# Tuning a minibinder against a Crinkler protein

Our target was a Crinkler (CRN) protein from Phytophthora megakarya, possibly a single domain of it: MLKFYCLMAGKNGLLFSVDINKKQMVEDLQNATKDKWSNTLTGVDACELEIQLTKKGDEWRLSIIEHAALQLGEAEIPDNEKIPLTDPSALIEGVLTVAKMPDPPPGQIHLLVVIRQLQRKW

Our starting design was a 64-residue minibinder: MNAFQVKENLKTMFEIIAGGGYDKKERKVVLRYVDMLINQVPDGEKKDLLELKAMIKKEFKKQQ

Backbone model:
Amino acid sequence: MLKFYCLMAGKNGLLFSVDINKKQMVEDLQNATKDKWSNTLTGVDACELEIQLTKKGDEWRLSIIEHAALQLGEAEIPDNEKIPLTDPSALIEGVLTVAKMPDPPPGQIHLLVVIRQLQRKW
Amino acid sequence: MNAFQVKENLKTMFEIIAGGGYDKKERKVVLRYVDMLINQVPDGEKKDLLELKAMIKKEFKKQQ
Repeated sequence: MLKFYCLMAGKNGLLFSVDINKKQMVEDLQNATKDKWSNTLTGVDACELEIQLTKKGDEWRLSIIEHAALQLGEAEIPDNEKIPLTDPSALIEGVLTVAKMPDPPPGQIHLLVVIRQLQRKW
Repeated sequence: MNAFQVKENLKTMFEIIAGGGYDKKERKVVLRYVDMLINQVPDGEKKDLLELKAMIKKEFKKQQ
């Protein structure tokens, strides 16, 4: 069982955790997020939630300090430190192996969640 | 954010902070963000949030 700390990016900036088995799929992360925040995500299907790893070198990118700075408008996350998980059927363990990431340690923020509909080309 | 969303954020922040070790500058940045969140909530709904802030401050002090 893994615990991921997640940040729902955008105007709400919601910070939350998801417990997941590494044999579960990216789709299960999407579903857990939608279930947790169904009231906030009205009109957004779970499949429209893009999960992104926050990676810097071989380590998870965000500390709580960097998160606070980001939310205060004093920092940004470079695009090359965000890795989108594009295959909802991929297993969590496979995603971590391909990305060369360790299991998510405590004390960090591991995932960004972005609403795909808000990013559509217009 | 509403009071419920801020409360869940602060609970999650407490979990992340627990068991860590932070210096004076780091604690100050985190507490400024905590205050920013609480300030989004109407005064009549702040009681539980201020209690969570106190728990975060106590955890920081325990880590020293």

Let's look at the site. The binder's first helix lay along a target strand running from Leu14 to Ser17, with the target's Tyr5, Trp37 and Gly107 nearby. Its second helix faced a target helix carrying Ile64, Ile65, His67, Ala68, Ala69, Gln71 and Leu72.

Every structure and binding outcome here was predicted by computer, and none was measured. Each variant carried one change to the best design so far, which I'll call the template.

## 1. Tyr33 to Phe

We began in the binder's second helix, where Tyr33 rested against the target's His67, Ala68, Gln71 and Leu72. Changing it to Phe made a binder predicted to be inferior to the template. The ring kept its other partners but lost Leu72, and binder Ile17 slipped off target Ile64. Phe lacks only the hydroxyl, so that group may have helped seat the ring beside the polar His67 and Gln71.

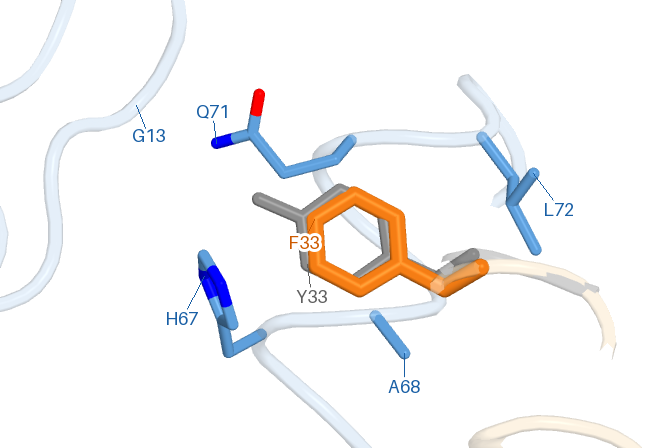
Tyr33 to Phe near His67, Ala68, Gln71 and Leu72, with the old side chain gray, the new one orange and target residues blue. Throughout, dashed lines are the polar contacts of just the one model drawn; the description keeps to bonds found in a majority of the models.

## 2. Ile17 to Val

In the first helix, binder Ile17 leaned on target Ile64. With Val there, predicted affinity fell below the template's. Val, one carbon shorter, only grazed Ile64, so it probably covered less of that hydrophobic surface.

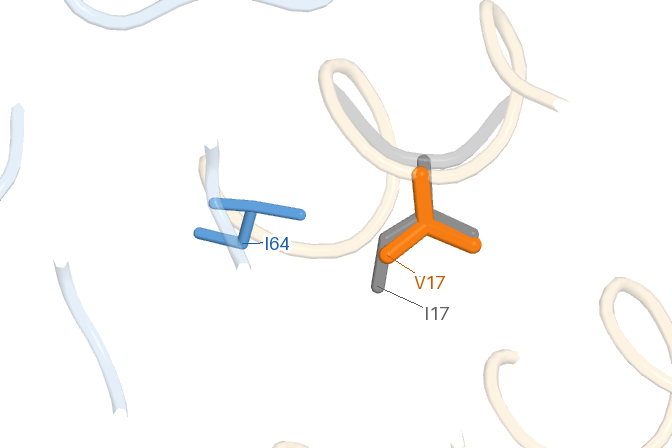
Ile17 to Val beside target Ile64.

## 3. Asn9 to Thr

Binder Asn9, also in the first helix, lay against Leu15 on the target strand. After the change to Thr, the binder was predicted to hold on more tightly, and this became the template. Thr kept that packing and added a hydrogen bond to the Leu15 backbone, although binder Ile17 lost touch with target Ile64. A strand's exposed backbone offers polar partners, and the short hydroxyl side chain seems to have been well placed to reach one.

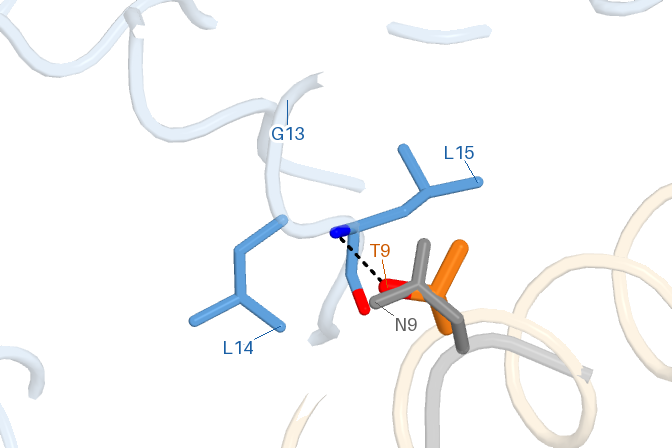
Asn9 to Thr beside target Gly13, Leu14 and Leu15.

## 4. Val29 to Leu

Val29, in the binder's second helix, sat over the target's Ala68 and Ala69. The computed verdict on Leu was neutral, so Val stayed. Leu kept Ala69 and traded Ala68 for Leu72, plausibly exchanging one hydrophobic contact for another of similar worth.

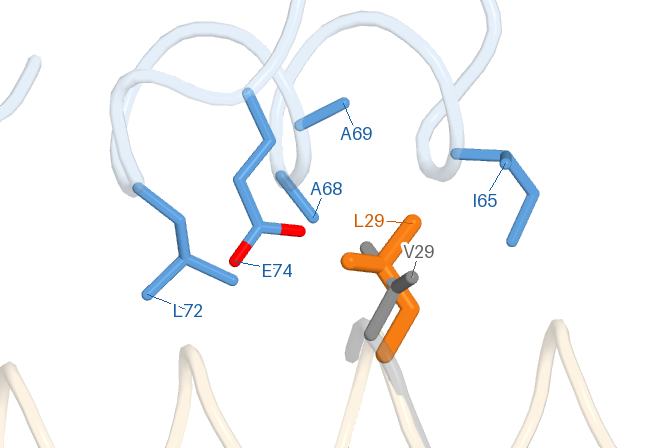
Val29 to Leu near target Ala68, Ala69 and Leu72.

## 5. Ile16 to Lys

Ile16, in the binder's first helix, nestled among the target's Tyr5, Ile64 and Gly107. Lys here gave a design predicted to be far inferior to the template. The complex could not be modelled with confidence, so I have no new contacts to describe. The likely trouble was a charge placed in a largely nonpolar spot, where it would have to shed water.

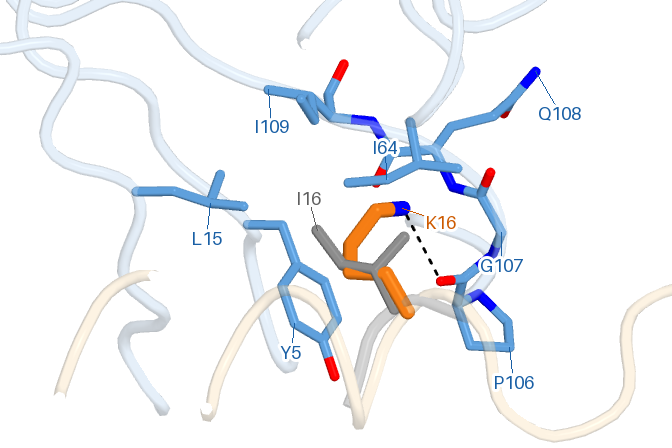
Ile16 to Lys among target Tyr5, Ile64 and Gly107.

## 6. Met13 to Thr

One helical turn earlier, binder Met13 touched the target's Leu15 and Ile64. With Thr, predicted affinity improved, and we carried this change forward alongside Thr9. Thr touched only Ile64, while binder Ile16 gained a backbone-to-backbone hydrogen bond with target Gly107. Perhaps removing the long Met side chain let the helix settle more snugly.

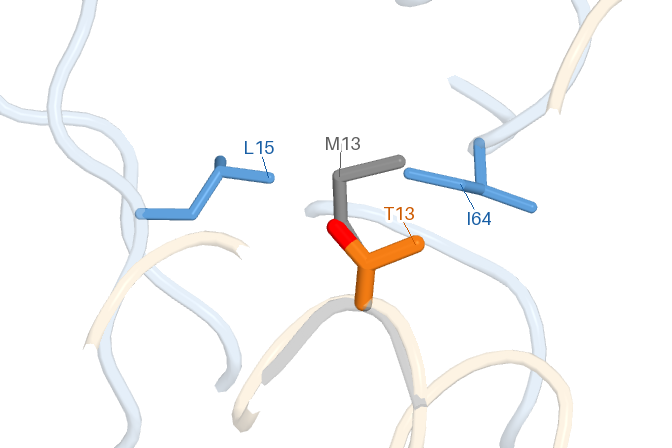
Met13 to Thr near target Leu15 and Ile64.

## 7. Ile16 to Arg

Binder Ile16 now had that backbone bond as well as its packing against the target's Tyr5, Ile64 and Gly107. After the change to Arg, the binder was expected to hold on far more loosely than the template. Again, no trustworthy bound arrangement emerged. Arg and Lys are both long and positively charged, and either property could have been a poor match for the space Ile filled.

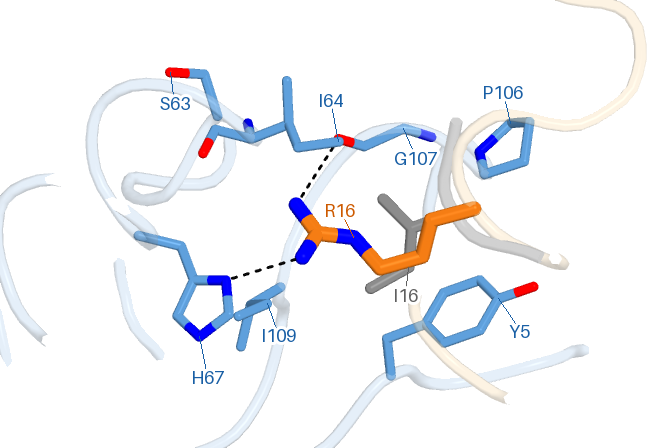
Ile16 to Arg among target Tyr5, Ile64 and Gly107.

## 8. Val29 to Leu, with Thr13 present

On the updated template, binder Val29 still covered the target's Ala68 and Ala69. Leu came out neutral for predicted binding and was not kept. This time it reached Ile65 as well as Ala69 and Leu72, again giving up Ala68. Touching more of the target brought no evident advantage.

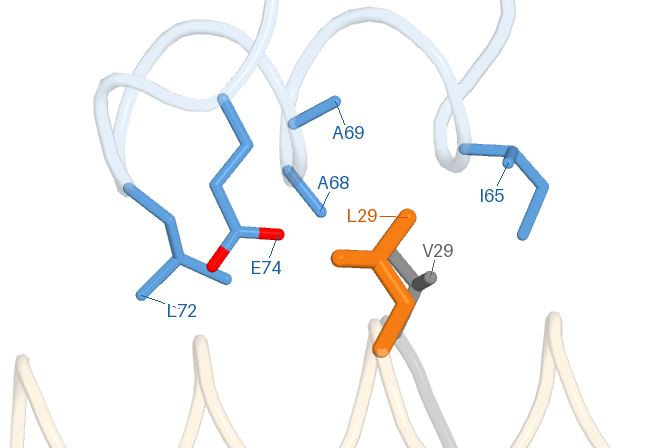
Val29 to Leu near target Ile65, Ala68, Ala69 and Leu72.

## 9. Val29 to Phe

Next, that same binder valine over target Ala68 and Ala69 became Phe. In predicted binding, this variant was inferior to the template. The ring met Ala69, Leu72 and Glu74, but binder Tyr33 lost target Leu72, and the bond between binder Ile16 and target Gly107 disappeared. Since Leu was tolerated, I suspect the larger, rigid ring crowded its neighbours.

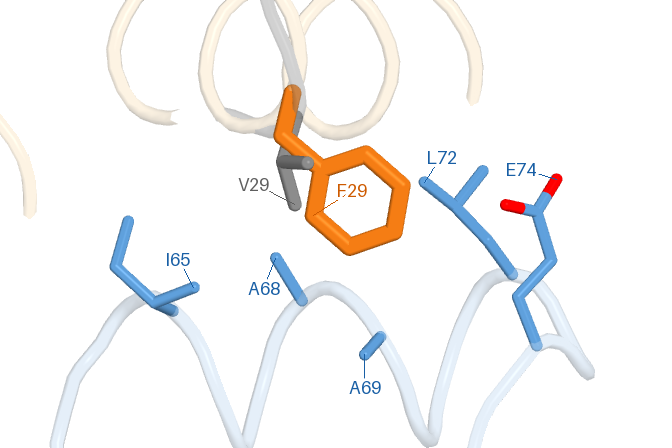
Val29 to Phe near target Ala69, Leu72 and Glu74.

## 10. Phe4 to Met

Near the start of the first helix, binder Phe4 lay against target Trp37. With Met, predicted affinity was about unchanged, and the template stood. Met scarcely brushed Trp37, which suggested that the pairing of aromatic rings had contributed little.

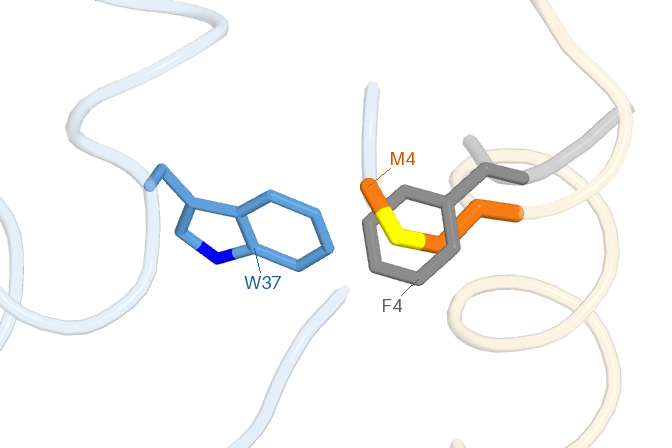
Phe4 to Met beside target Trp37.

## 11. Tyr22 to Ile

Tyr22, in the loop between the binder's helices, spanned the target's Ile64 and Ile65. After the change to Ile, the modelled grip was looser than the template's. Ile reached only Ile65, and binder Ile16 lost its bond to target Gly107. A broad ring was probably better able to cover both isoleucines.

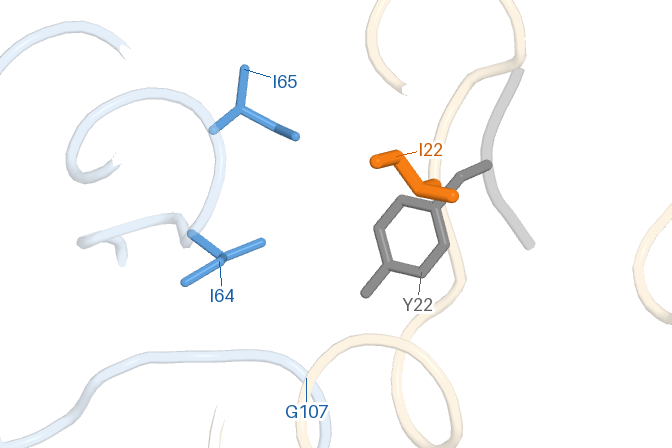
Tyr22 to Ile near target Ile64, Ile65 and Gly107.

## 12. Glu26 to Phe

Early in the second helix, binder Glu26 rested on target Ile65. Phe at this position was predicted to destabilize binding. It still touched Ile65, and hydrogen bonds appeared from binder Glu15 to target Tyr5 and from binder Tyr22 to the target's Gly107 backbone. Binder Ile16, however, lost its own bond to Gly107. A hydrophobic partner might seem natural for Ile65, but the ring apparently shifted the fit elsewhere.

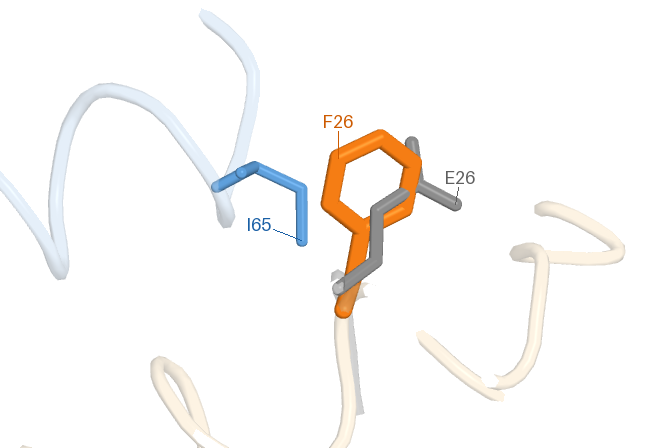
Glu26 to Phe beside target Ile65.

## 13. Glu26 to Trp

We then saw binder Glu26, still against target Ile65, changed to Trp. This design was predicted to be far inferior to the template. Trp kept Ile65, binder Glu15 bonded to target Tyr5, and binder Ile16 reached target Ile109. But the binder's Ile16 lost its Gly107 bond, its Tyr22 left Ile64, and its Met36 left Gln71. Such scattered losses suggest that the bulky ring displaced the binder.

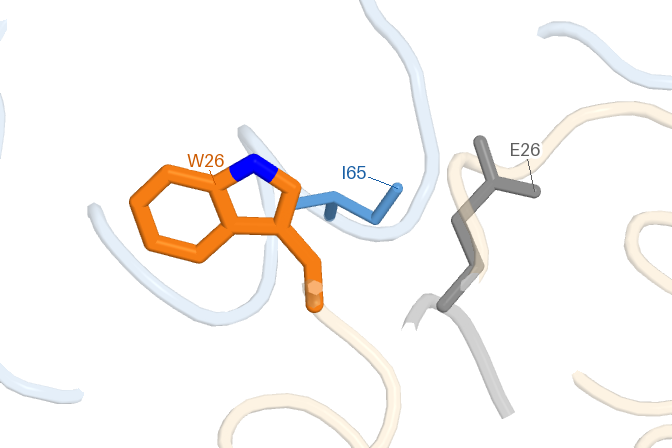
Glu26 to Trp beside target Ile65.

## 14. Phe4 to Gly

Changing binder Phe4 to Gly removed the whole side chain that met target Trp37. Predicted affinity stayed about level, and we kept the template. Gly made no lasting contact with the target, a further sign that this ring was dispensable.

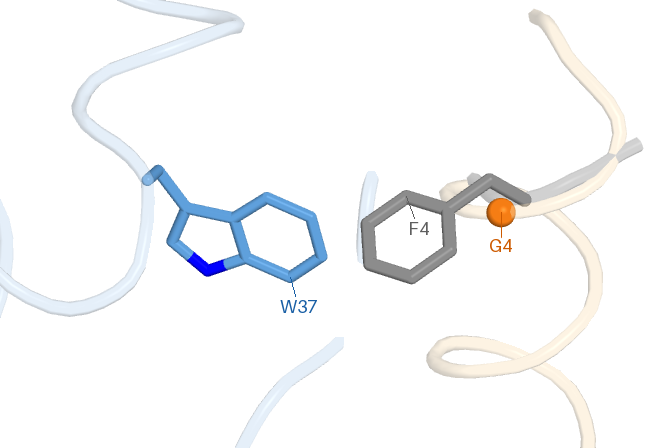
Phe4 to Gly beside target Trp37.

## 15. Glu26 to Asp

Changing binder Glu26 to Asp preserved the charge beside target Ile65 on a shorter side chain. The binder was then predicted to hold on more loosely than the template. Asp still touched Ile65, binder Gln5 met target Trp37, and binder Tyr22 bonded to the target's Gly107 backbone while binder Ile16 lost its bond there. Charge alone was evidently not enough. Glu's length and flexibility may have suited the spot, though the contacts don't settle it.

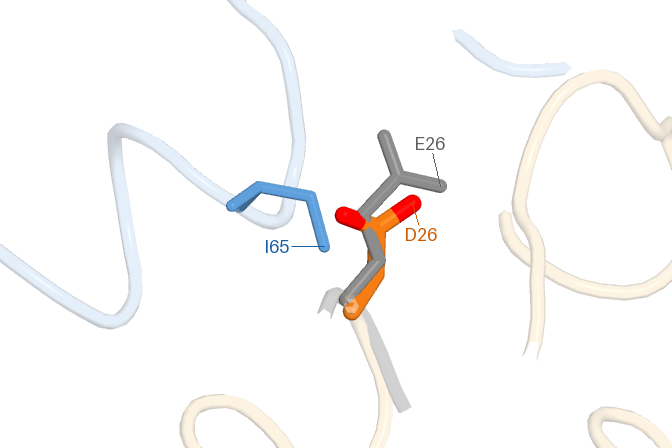
Glu26 to Asp beside target Ile65.

## 16. Gln5 to Asp

Gln5, in the binder's first helix, by now only skimmed the target's Leu14 and Thr40. The computed verdict on Asp was neutral, so Gln stayed. Asp packed against Leu14 and hydrogen-bonded to Thr40, while binder Ile16 lost its bond to target Gly107. These effects may have cancelled, and losing that bond clearly did not always mean a poorer prediction.

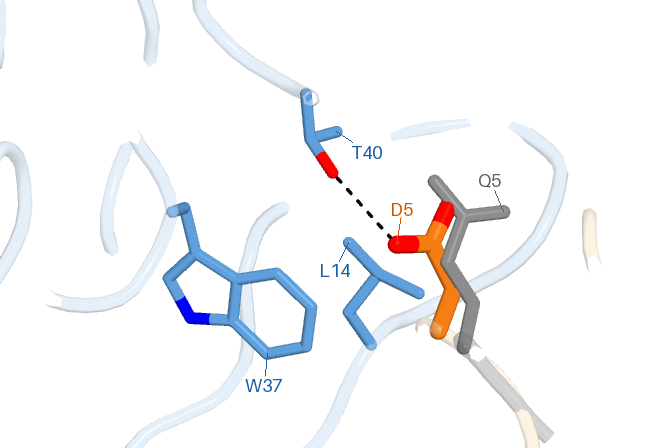
Gln5 to Asp near target Leu14, Trp37 and Thr40.

## 17. Thr9 to Leu

Binder Thr9 both packed on target Leu15 and bonded to its backbone. Leu in its place made a binder predicted to be far inferior to the template. Leu still touched Leu15, as binder Ile16 now did too, but the hydrogen bond was gone and binder Tyr22 left target Ile64. Asn had also lacked that bond and fared worse than Thr, which points to the hydroxyl's value. Leu's bulk may have added to the cost.

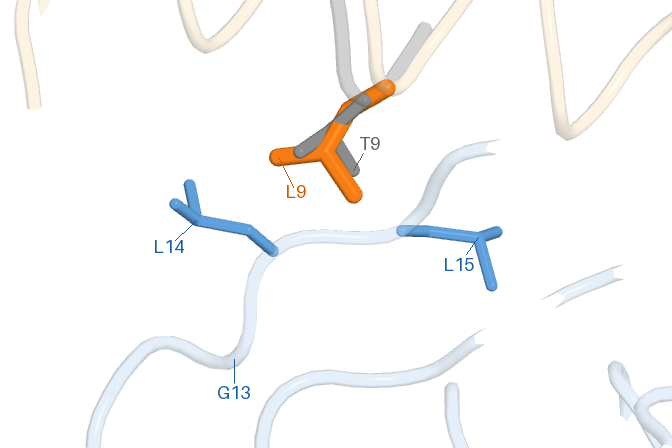
Thr9 to Leu beside target Gly13, Leu14 and Leu15.

## 18. Phe4 to Asp

Here a negative charge, Asp, replaced the binder's Phe4 ring against target Trp37. Predicted affinity was about the same as the template's, so the change was not kept. Asp made only glancing contact with Trp37, and its charge could presumably stay in water at this edge of the interface.

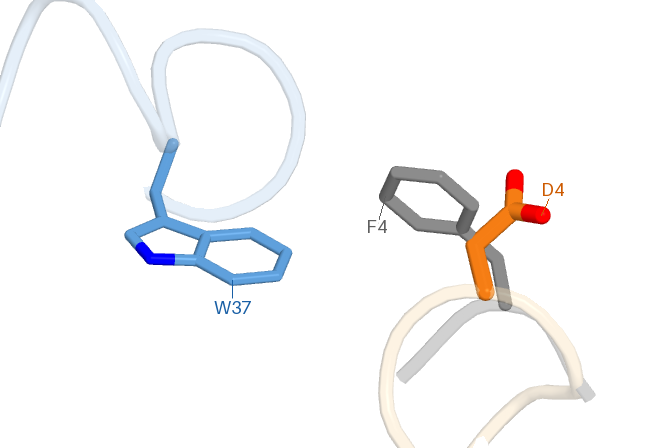
Phe4 to Asp beside target Trp37.

## 19. Phe4 to Tyr

Changing binder Phe4 to Tyr added a hydroxyl to the ring facing target Trp37. The binder was expected to hold on about as tightly as the template, which we retained. Tyr preserved the packing on Trp37, yet did no better than residues that gave it up.

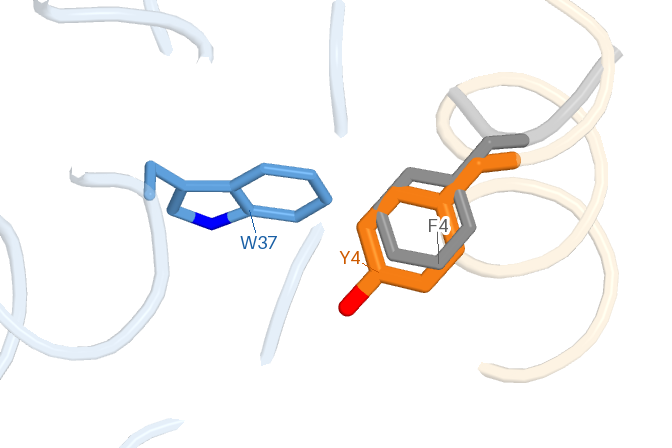
Phe4 to Tyr beside target Trp37.

## What this target wants

The best design carried just two changes, Asn9 to Thr and Met13 to Thr, and its predicted binding was far better than the start's, with a confidently modelled interface.

Here is its sequence: MNAFQVKETLKTTFEIIAGGGYDKKERKVVLRYVDMLINQVPDGEKKDLLELKAMIKKEFKKQQ

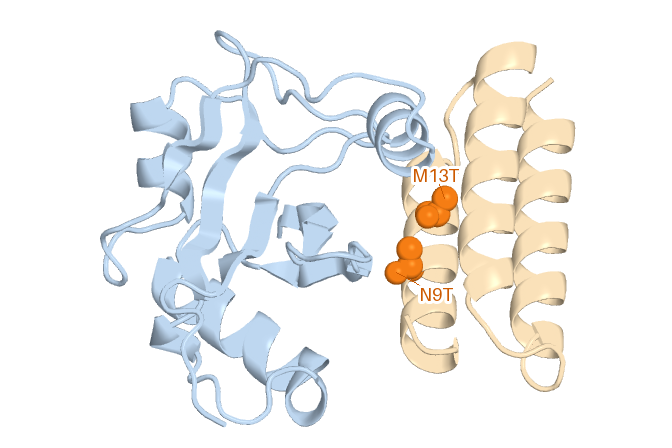
The final complex, with the target pale blue, the binder pale orange and the side chains that differ from the start as orange spheres.

On the binder's first helix, the predictions favored a small hydroxyl side chain at position 9, bonding to the target's Leu15 backbone as binder Thr12 also did. They favored compact Thr at 13, against target Ile64, and hydrophobic Ile at 16, among target Tyr5, Ile64 and Gly107. Ile beat Val at 17, though its contact did not persist in the final model.

Along the target helix, they favored the binder's Tyr22 across Ile64 and Ile65, its Glu26 on Ile65, and a modest aliphatic residue, Val or Leu, at 29. Binder Tyr33 was preferred to Phe, and in the final model it hydrogen-bonded to target His67. Binder Met36 on target Gln71 and Leu72, and the salt bridge from binder Arg32 to target Glu74, were present but never tested. Position 4 accepted everything tried, and position 5 tolerated Asp.

The predictions argued against aromatic rings at binder positions 26 and 29 and against shortening Glu26. Above all, they warned against Lys or Arg at 16, Trp at 26 and Leu at 9.